The nanobody studied here covers a largely helical surface of ribose-5-phosphate isomerase from Clostridium, where aromatic and charged side chains lie together beside a loop and the end of the chain.

Target sequence: MKQDALDDLLEFVLGINGMSLEDMVDFLRKKENLYMLILIMKDYHFLHDKRVKEILGEHNKNINSTLRKAEEKILINSSFREKYFRIDEKIKKII

Starting nanobody: DVQLQASGGGSVQAGGSLRLSCVASQNIEDFFDMGWYRQVPGSQRERVALIGARRIRYAGSVEGRFTISRDNAKNSIYLQMNNLKPEDSAVYYCRAFGLKSYWGQGTQVTVSS

Backbone model:
């Protein structure tokens, strides 16, 4: 009963639940990973969730500009867009 | 809690049309995505159409014949079903993706001939 959609998302779809802090910092240092996380969290209305803010850490300071860049990337880069849709389909199967 | 009320099912001849409606008890802009699913007895529910933040998707078997749409002012989504075939006969359910998955009660579509 306490399992919620965000926990499922982080654990089963994005594979970041259970990462060490060091691994998460390295993961989000890559812009593709950061943009993907932010887009998914925005679209699933988790961008302001406490756990997501902890994951994003210092990236919260630039969240609006990062979101703008992520939105641009999904529009112009077909590989990134296809990856987004594959992740989105996995989420829909879980929730 | 969220309630979804589906309606518009009925019986039609093959080649006919029906329009399904699904009214939500809250502002549908609060959901991530909404969609229509269908089920025949003894089978799993299958996705027919999904209207999402970044695209609309259809099952291959209905593409070109069915159109999903949404009307935020009426808190509703619709499924316009044209050129219906007997294999489209099923109970149709609307679904909303929010903090969790919400389902409406089904509406029966029966296509004869």
């Amino acid at each position: 009963m306490k399992q919620d959609a965000l926990d499922d998302l982080l654990e089963f779809v994005l594979g970041i639940n259970g990462m060490s802090l060091e691994d998460m910092v390295d993961f989000l240092r890559k812009k593709e990973n950061l943009y993907m996380l932010i887009l998914i969290m925005k679209d699933y209305h988790f961008l302001h969730d406490k756990r997501v803010k902890e994951i994003l850490g210092e990236h919260n300071k630039n969240i609006n500009s990062t979101l703008r860049k992520a939105e641009e990337k999904i529009l112009i880069n077909s590989s990134f867009r296809e990856k987004y849709f594959r992740i989105d389909e996995k989420i829909k199967k879980i929730i | 809690d969220v309630q979804l009320q589906a309606s518009g099912g009925g019986s039609v001849q093959a080649g006919g049309s029906l329009r399904l409606s699904c009214v939500a008890s809250q502002n549908i802009e609060d959901f991530f995505d909404m969609g229509w699913y269908r089920q025949v007895p003894g089978s799993q529910r299958e996705r027919v159409a999904l209207i999402g933040a970044r695209r609309i998707r259809y099952a291959g078997s209905v593409e070109g014949r069915f159109t999903i749409s949404r009307d935020n002012a009426k808190n509703s989504i619709y499924l316009q079903m044209n050129n219906l075939k007997p294999e489209d006969s099923a109970v149709y359910y609307c679904r909303a993706f929010g903090l969790k998955s919400y389902w409406g009660q089904g509406t029966q579509v029966t296509v004869s001939s």

All structures and outcomes here are computed predictions that no experiment has tested. Numbering runs sequentially along each chain, with no antibody scheme. Mutations are always in the nanobody, and each variant is compared with the parent, the best design so far.

Is Phe32Tyr+Ser101Met predicted to bind better than the parent, worse, or the same? Phe32 in CDR1 rests against target Tyr44 and His45, while Ser101 in CDR3 grazes target Ile95.

Result: Far worse. The variant has no reliable modelled placement. Both side chains grow, so crowding is possible, but neither can be blamed individually.

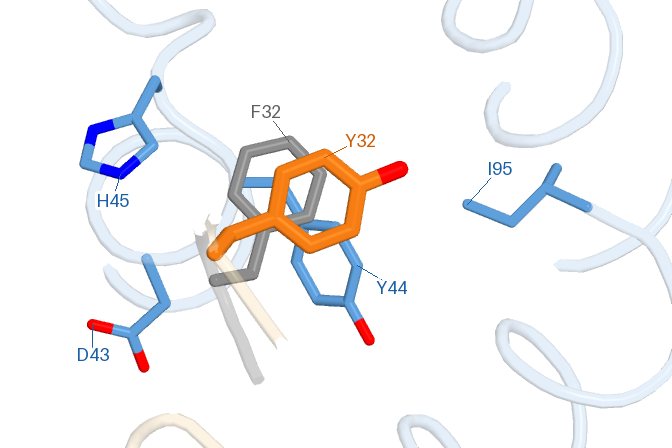
Phe32Tyr near target Asp43, Tyr44 and His45, with the old side chain gray, the new one orange and target residues blue. Throughout, dashed lines are the polar contacts of just the one model drawn; the text follows the consensus of the predictions, so the two can differ.

Is Asp33Ala+Phe97Val likely to gain or lose predicted affinity? Asp33 in CDR1 lies against target Lys92 and forms a salt bridge with it, despite the like charge of target Asp88 nearby. Phe97 in CDR3 contacts target Lys92 and Ile95.

Result: Likely to lose a great deal. No convincing complex emerges, perhaps because Lys92 loses both a charge partner and an aromatic cover.

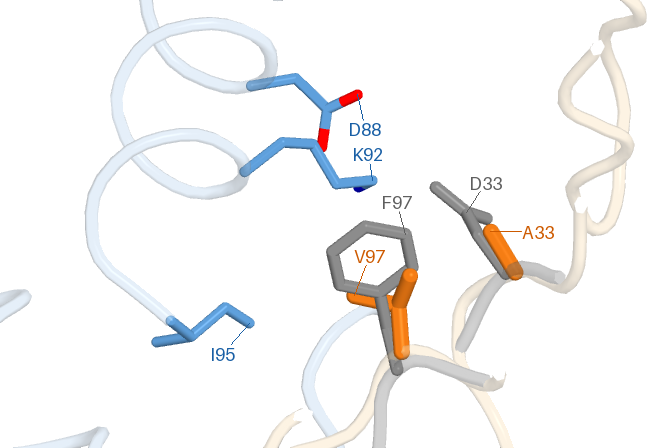
Asp33Ala+Phe97Val overlaid on the parent's pose, with target Asp88, Lys92 and Ile95.

Following Asp33Pro+Phe97His, how does modelled binding compare with the parent's? The same residues are replaced, both neighbours of target Lys92.

Result: It is predicted to bind worse, and its placement is uncertain. Proline cannot form the salt bridge and histidine is more polar than phenylalanine; either could matter.

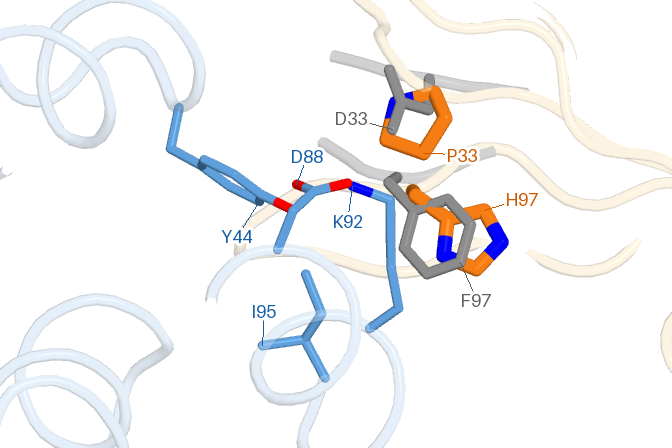
Asp33Pro+Phe97His overlaid on the parent's pose, with target Tyr44, Asp88, Lys92 and Ile95.

Is Arg95Phe predicted to bind better, worse, or the same? The nanobody's Arg95, in CDR3, donates a hydrogen bond to the backbone of Ile95, the target's terminal residue.

Result: Far worse. The model finds no dependable arrangement, plausibly because a phenyl ring cannot supply that hydrogen bond.

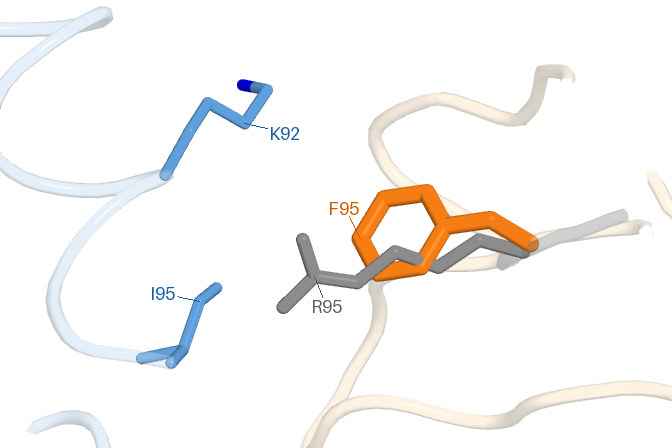
Arg95Phe overlaid on the parent's pose, with target Lys92 and Ile95.

Would Arg95Lys gain or lose computed affinity? This puts a different positive side chain where arginine meets the backbone of target Ile95.

Result: A large loss is likely, with no trustworthy pose. Charge alone appears insufficient; arginine's longer reach and flat array of hydrogen-bond donors may be needed.

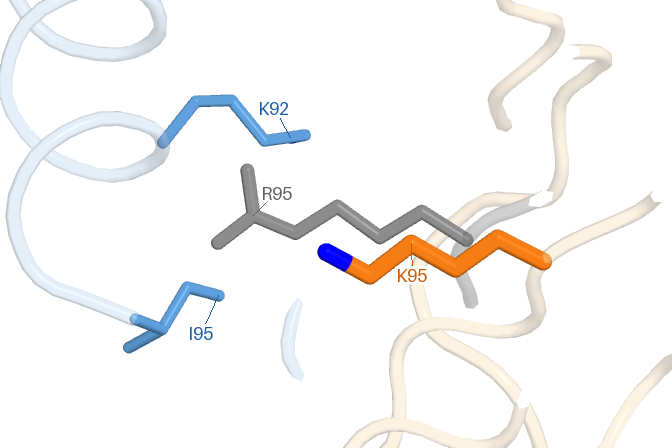
Arg95Lys with target Lys92 and Ile95.

How does predicted binding compare with the parent's following Phe32Met? The original ring sits against target Tyr44 and His45.

Result: It is predicted to bind far better and becomes the parent. Met32 keeps target Tyr44 and trades His45 for Asp43 and Tyr84, suggesting that a flexible, nonpolar chain settles where a rigid ring cannot. Elsewhere, nanobody Arg55 gains a salt bridge to target Asp88 while approaching the like charge of Lys92, and nanobody Arg95 hydrogen-bonds to the Lys92 backbone. Nanobody Arg57 gives up its salt bridge to target Glu89.

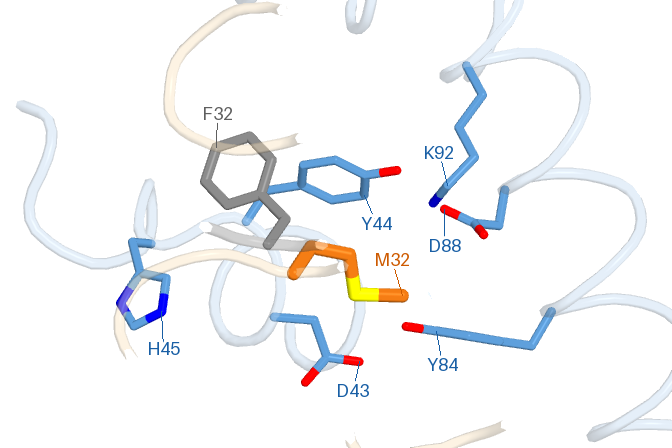
Phe32Met with target Asp43, Tyr44, His45 and Tyr84.

Should we expect Lys100Met to bind better than this parent, worse, or the same? Lys100 in CDR3 makes no consistent contact with the target.

Result: Far worse, with no reliable pose predicted. The contacts do not explain this, though an effect on loop shape or overall charge is possible.

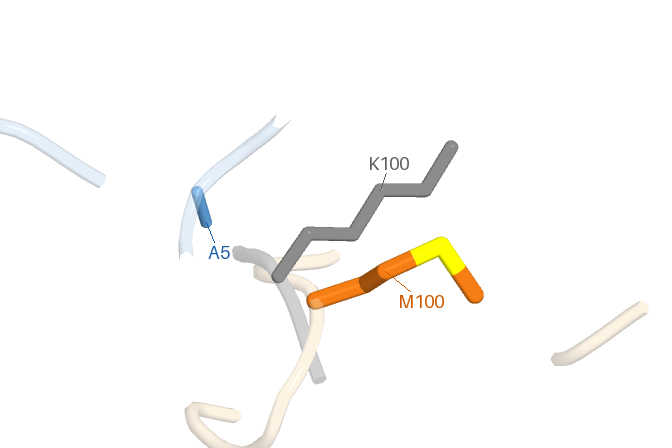
Lys100Met overlaid on the parent's pose, with target Ala5.

Is Ser101Tyr likely to gain or lose modelled affinity? In the current parent, Ser101 sits against target Ile95.

Result: Likely to lose heavily. The model cannot place the variant with confidence. A bulky ring may not fit where serine tucks against the end of the target chain.

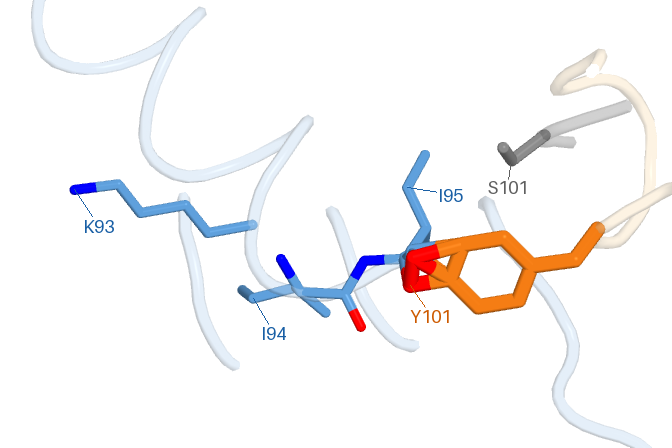
Ser101Tyr with target Lys93, Ile94 and Ile95.

Following Gly98Asp, how does computed binding compare? Gly98 in CDR3 only brushes target Tyr44.

Result: It is predicted to bind far worse, without a settled pose. The loop may need glycine's backbone freedom, or a new carboxylate may be unwelcome near target Asp43.

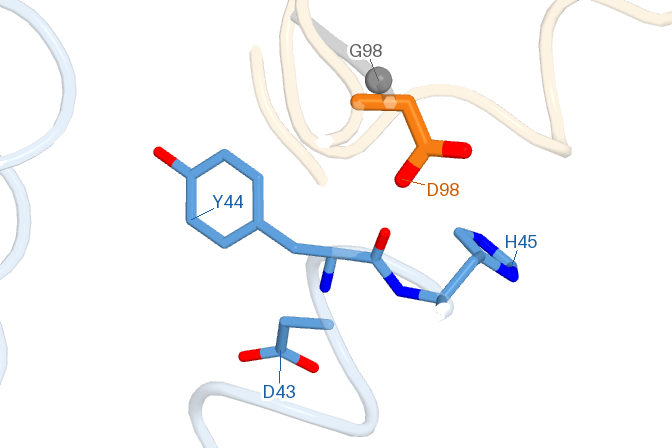
Gly98Asp overlaid on the parent's pose, with target Asp43, Tyr44 and His45.

Is Leu50Met+Arg54Phe predicted to be better, worse, or the same? In CDR2, Leu50 leans on target Lys92. Arg54 forms salt bridges with target Asp43 and Glu71 and lies along Ile74, Tyr84 and Phe85, close to the like charge of Lys42.

Result: Far worse. No credible complex forms in the model. Losing the salt bridges is a plausible cause, although Met50 may contribute.

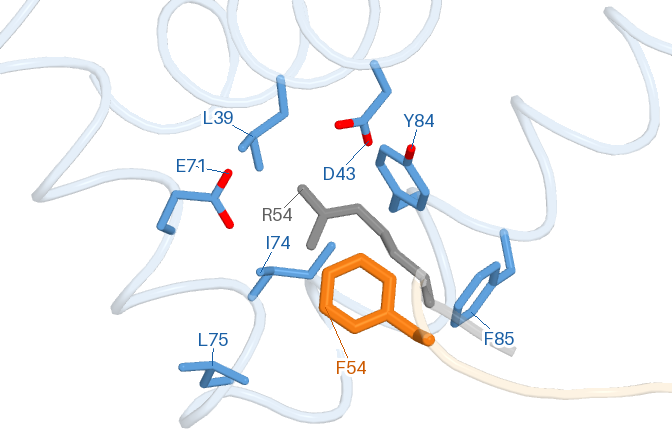
Arg54Phe overlaid on the parent's pose, with target Asp43, Glu71, Ile74, Tyr84 and Phe85.

Would Phe97Tyr+Leu99Arg gain or lose predicted affinity? In CDR3, Phe97 covers target Lys92 and Ile95, and Leu99 touches target Phe46.

Result: Likely to gain, and both mutations pass into the new parent. Tyr97 keeps the same partners. Arg99 retains target Phe46, adds contact with His45 and forms salt bridges with Asp4 and Asp49. It also hydrogen-bonds to the His45 backbone, while its own backbone bonds to that of target Ala5. Arginine seems suited to this mixed aromatic and acidic patch, but the mutations' separate shares are unknown.

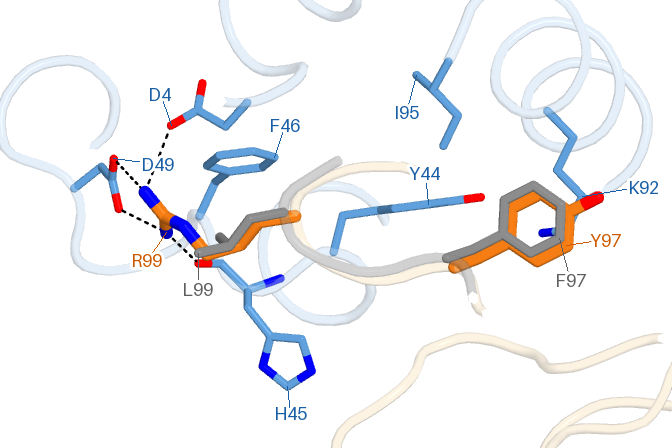
Phe97Tyr+Leu99Arg with target Asp4, His45, Phe46, Asp49, Lys92 and Ile95.

How does modelled binding compare following Asp30His+Arg99Glu? Asp30 in CDR1 has a backbone hydrogen bond with target His45, and Arg99 engages the patch around target Asp4, Phe46 and Asp49.

Result: It is predicted to bind worse. His30 preserves the backbone bond, whereas Glu99 keeps only the Phe46 contact. Reversing the charge beside the target's aspartates is the likelier cause, though it is not tested alone.

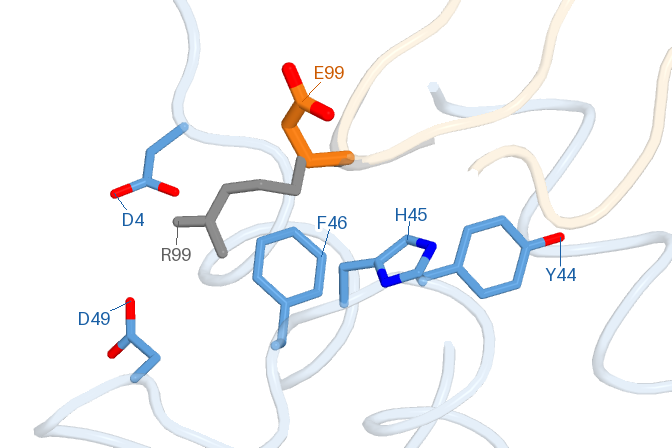
Arg99Glu with target Asp4, His45, Phe46 and Asp49.

Is Asp33Ala alone predicted to bind better, worse, or the same? Asp33 still pairs with target Lys92, near target Asp88.

Result: Far worse, with no dependable placement. The salt bridge apparently outweighs any repulsion from Asp88, which fits both earlier variants at this position.

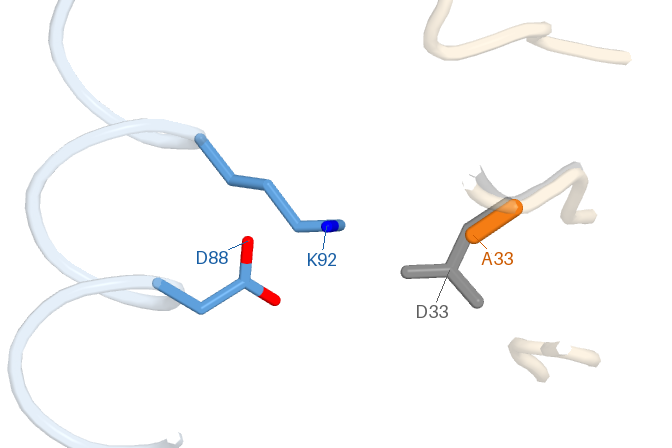
Asp33Ala overlaid on the parent's pose, with target Asp88 and Lys92.

Is Arg54Leu+Arg95Ala likely to gain or lose computed affinity? Arg54 bridges target Asp43 and Glu71, while Arg95 bonds to the backbone of target Ile95.

Result: Likely to lose a great deal, and the pose is unresolved. Neither replacement can make those polar contacts. Changing Arg95 alone is already predicted to be costly, so this says little about Leu54.

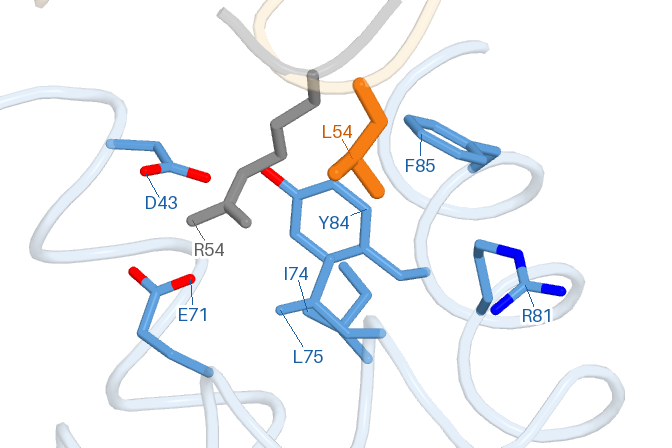
Arg54Leu overlaid on the parent's pose, with target Asp43, Glu71, Ile74, Tyr84 and Phe85.

Following Arg54Phe+Ser101Asp, how does predicted binding compare? Arg54 lies among target Asp43, Glu71, Ile74, Tyr84 and Phe85, and Ser101 meets target Ile95.

Result: It is predicted to bind far worse, in a different orientation. Phe54 only skims target Lys42 and Asp43, and Asp101 forms a salt bridge with target Arg81. That new pairing apparently cannot make up for the original contacts.

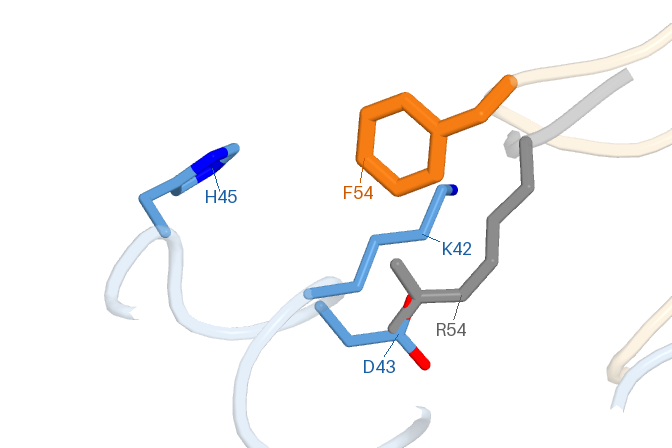
Arg54Phe with target Lys42, Asp43 and His45, the parent overlaid on the variant's pose.

Should we expect Gly52Arg+Arg99Val to bind better, worse, or the same? Gly52 in CDR2 has no regular target partner, while Arg99 pairs with target Asp4 and Asp49 and contacts His45 and Phe46.

Result: Far worse, and the model offers no firm pose. Valine cannot form those salt bridges, and arginine in place of glycine may also distort CDR2.

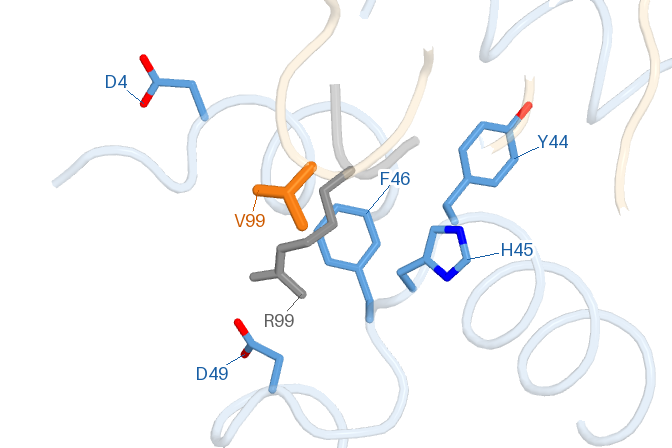
Arg99Val with target Asp4, His45, Phe46 and Asp49.

Would Tyr97Arg gain or lose modelled affinity? Tyr97 lies against target Lys92 and Ile95.

Result: A large loss is likely, with placement left uncertain. An aromatic ring probably suits the hydrocarbon parts of these residues, whereas arginine brings positive charge next to Lys92.

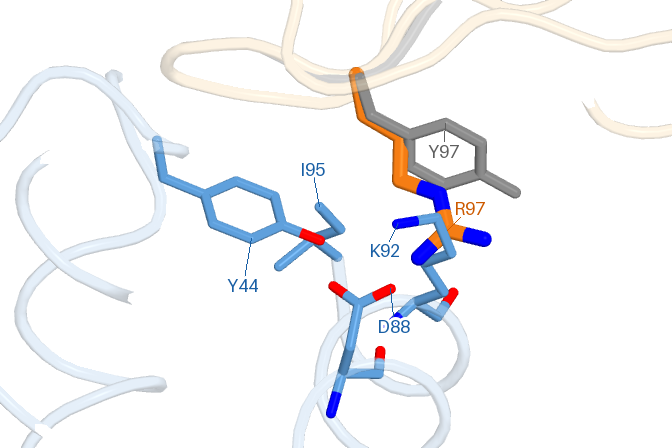
Tyr97Arg overlaid on the parent's pose, with target Tyr44, Asp88, Lys92 and Ile95.

How does computed binding compare following Leu50Phe+Arg55Ser? Leu50 touches target Lys92. Arg55, also in CDR2, rests on target Phe85 and forms salt bridges with Asp88 and Glu89, near the like charge of Lys92.

Result: It is predicted to bind far worse. Phe50 still meets Lys92 and Ser55 still meets Phe85, but the salt bridges disappear. Nanobody Arg54 gains a hydrogen bond to target Tyr84, while Met32 slips off target Tyr44 and Tyr84, and Tyr97 off target Ile95. Lost charge pairing, added bulk or both may loosen the fit.

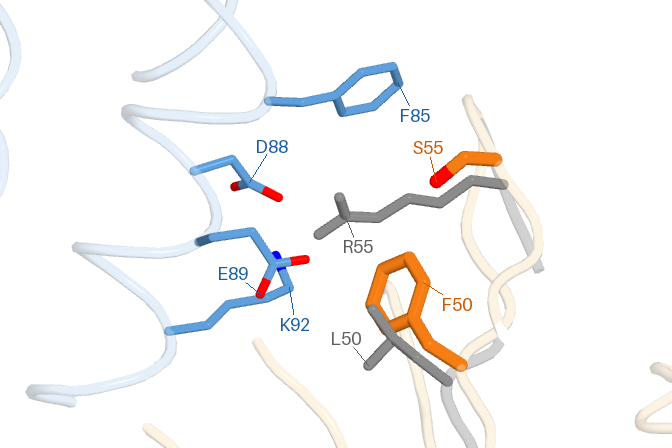
Leu50Phe+Arg55Ser with target Phe85, Asp88, Glu89 and Lys92.

The best design overall carries Phe32Met+Phe97Tyr+Leu99Arg. It is predicted to bind far better than the starting nanobody, with a confidently modelled interface.

Final nanobody: DVQLQASGGGSVQAGGSLRLSCVASQNIEDFMDMGWYRQVPGSQRERVALIGARRIRYAGSVEGRFTISRDNAKNSIYLQMNNLKPEDSAVYYCRAYGRKSYWGQGTQVTVSS

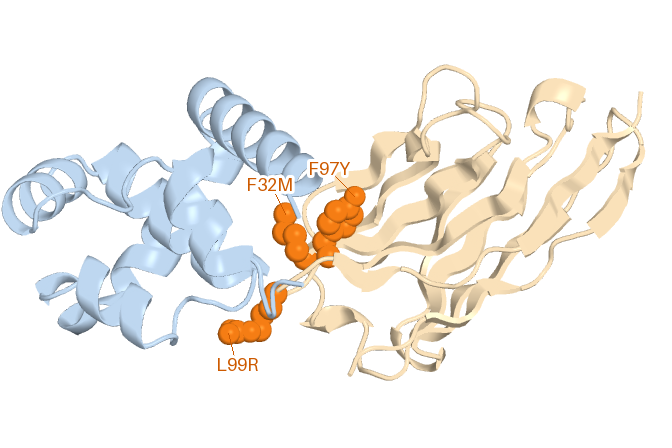
The final complex, with the target pale blue, the nanobody pale orange and side chains that differ from the start as orange spheres.

For this target, the predictions favor arginines that reach its acidic patches: nanobody Arg54 for target Asp43 and Glu71, Arg55 for Asp88 and Glu89, and Arg99 for Asp4 and Asp49. Each also lies against aromatic side chains, though each is varied only alongside another mutation. Framework Arg47 pairs with target Glu89 as well, but is untested.

Single mutations give firmer support to flexible Met32 against target Tyr44 and Tyr84, acidic Asp33 opposite target Lys92, and Arg95 at the backbone of target Ile95. Nanobody position 97 appears to need an aromatic ring, phenylalanine or tyrosine, over target Lys92 and Ile95. The predictions argue against positive charge at 97, negative charge at 99, bulk at 101, and even lysine at 95. They also favor keeping nanobody Gly98 and Lys100, although these make little or no contact with the target.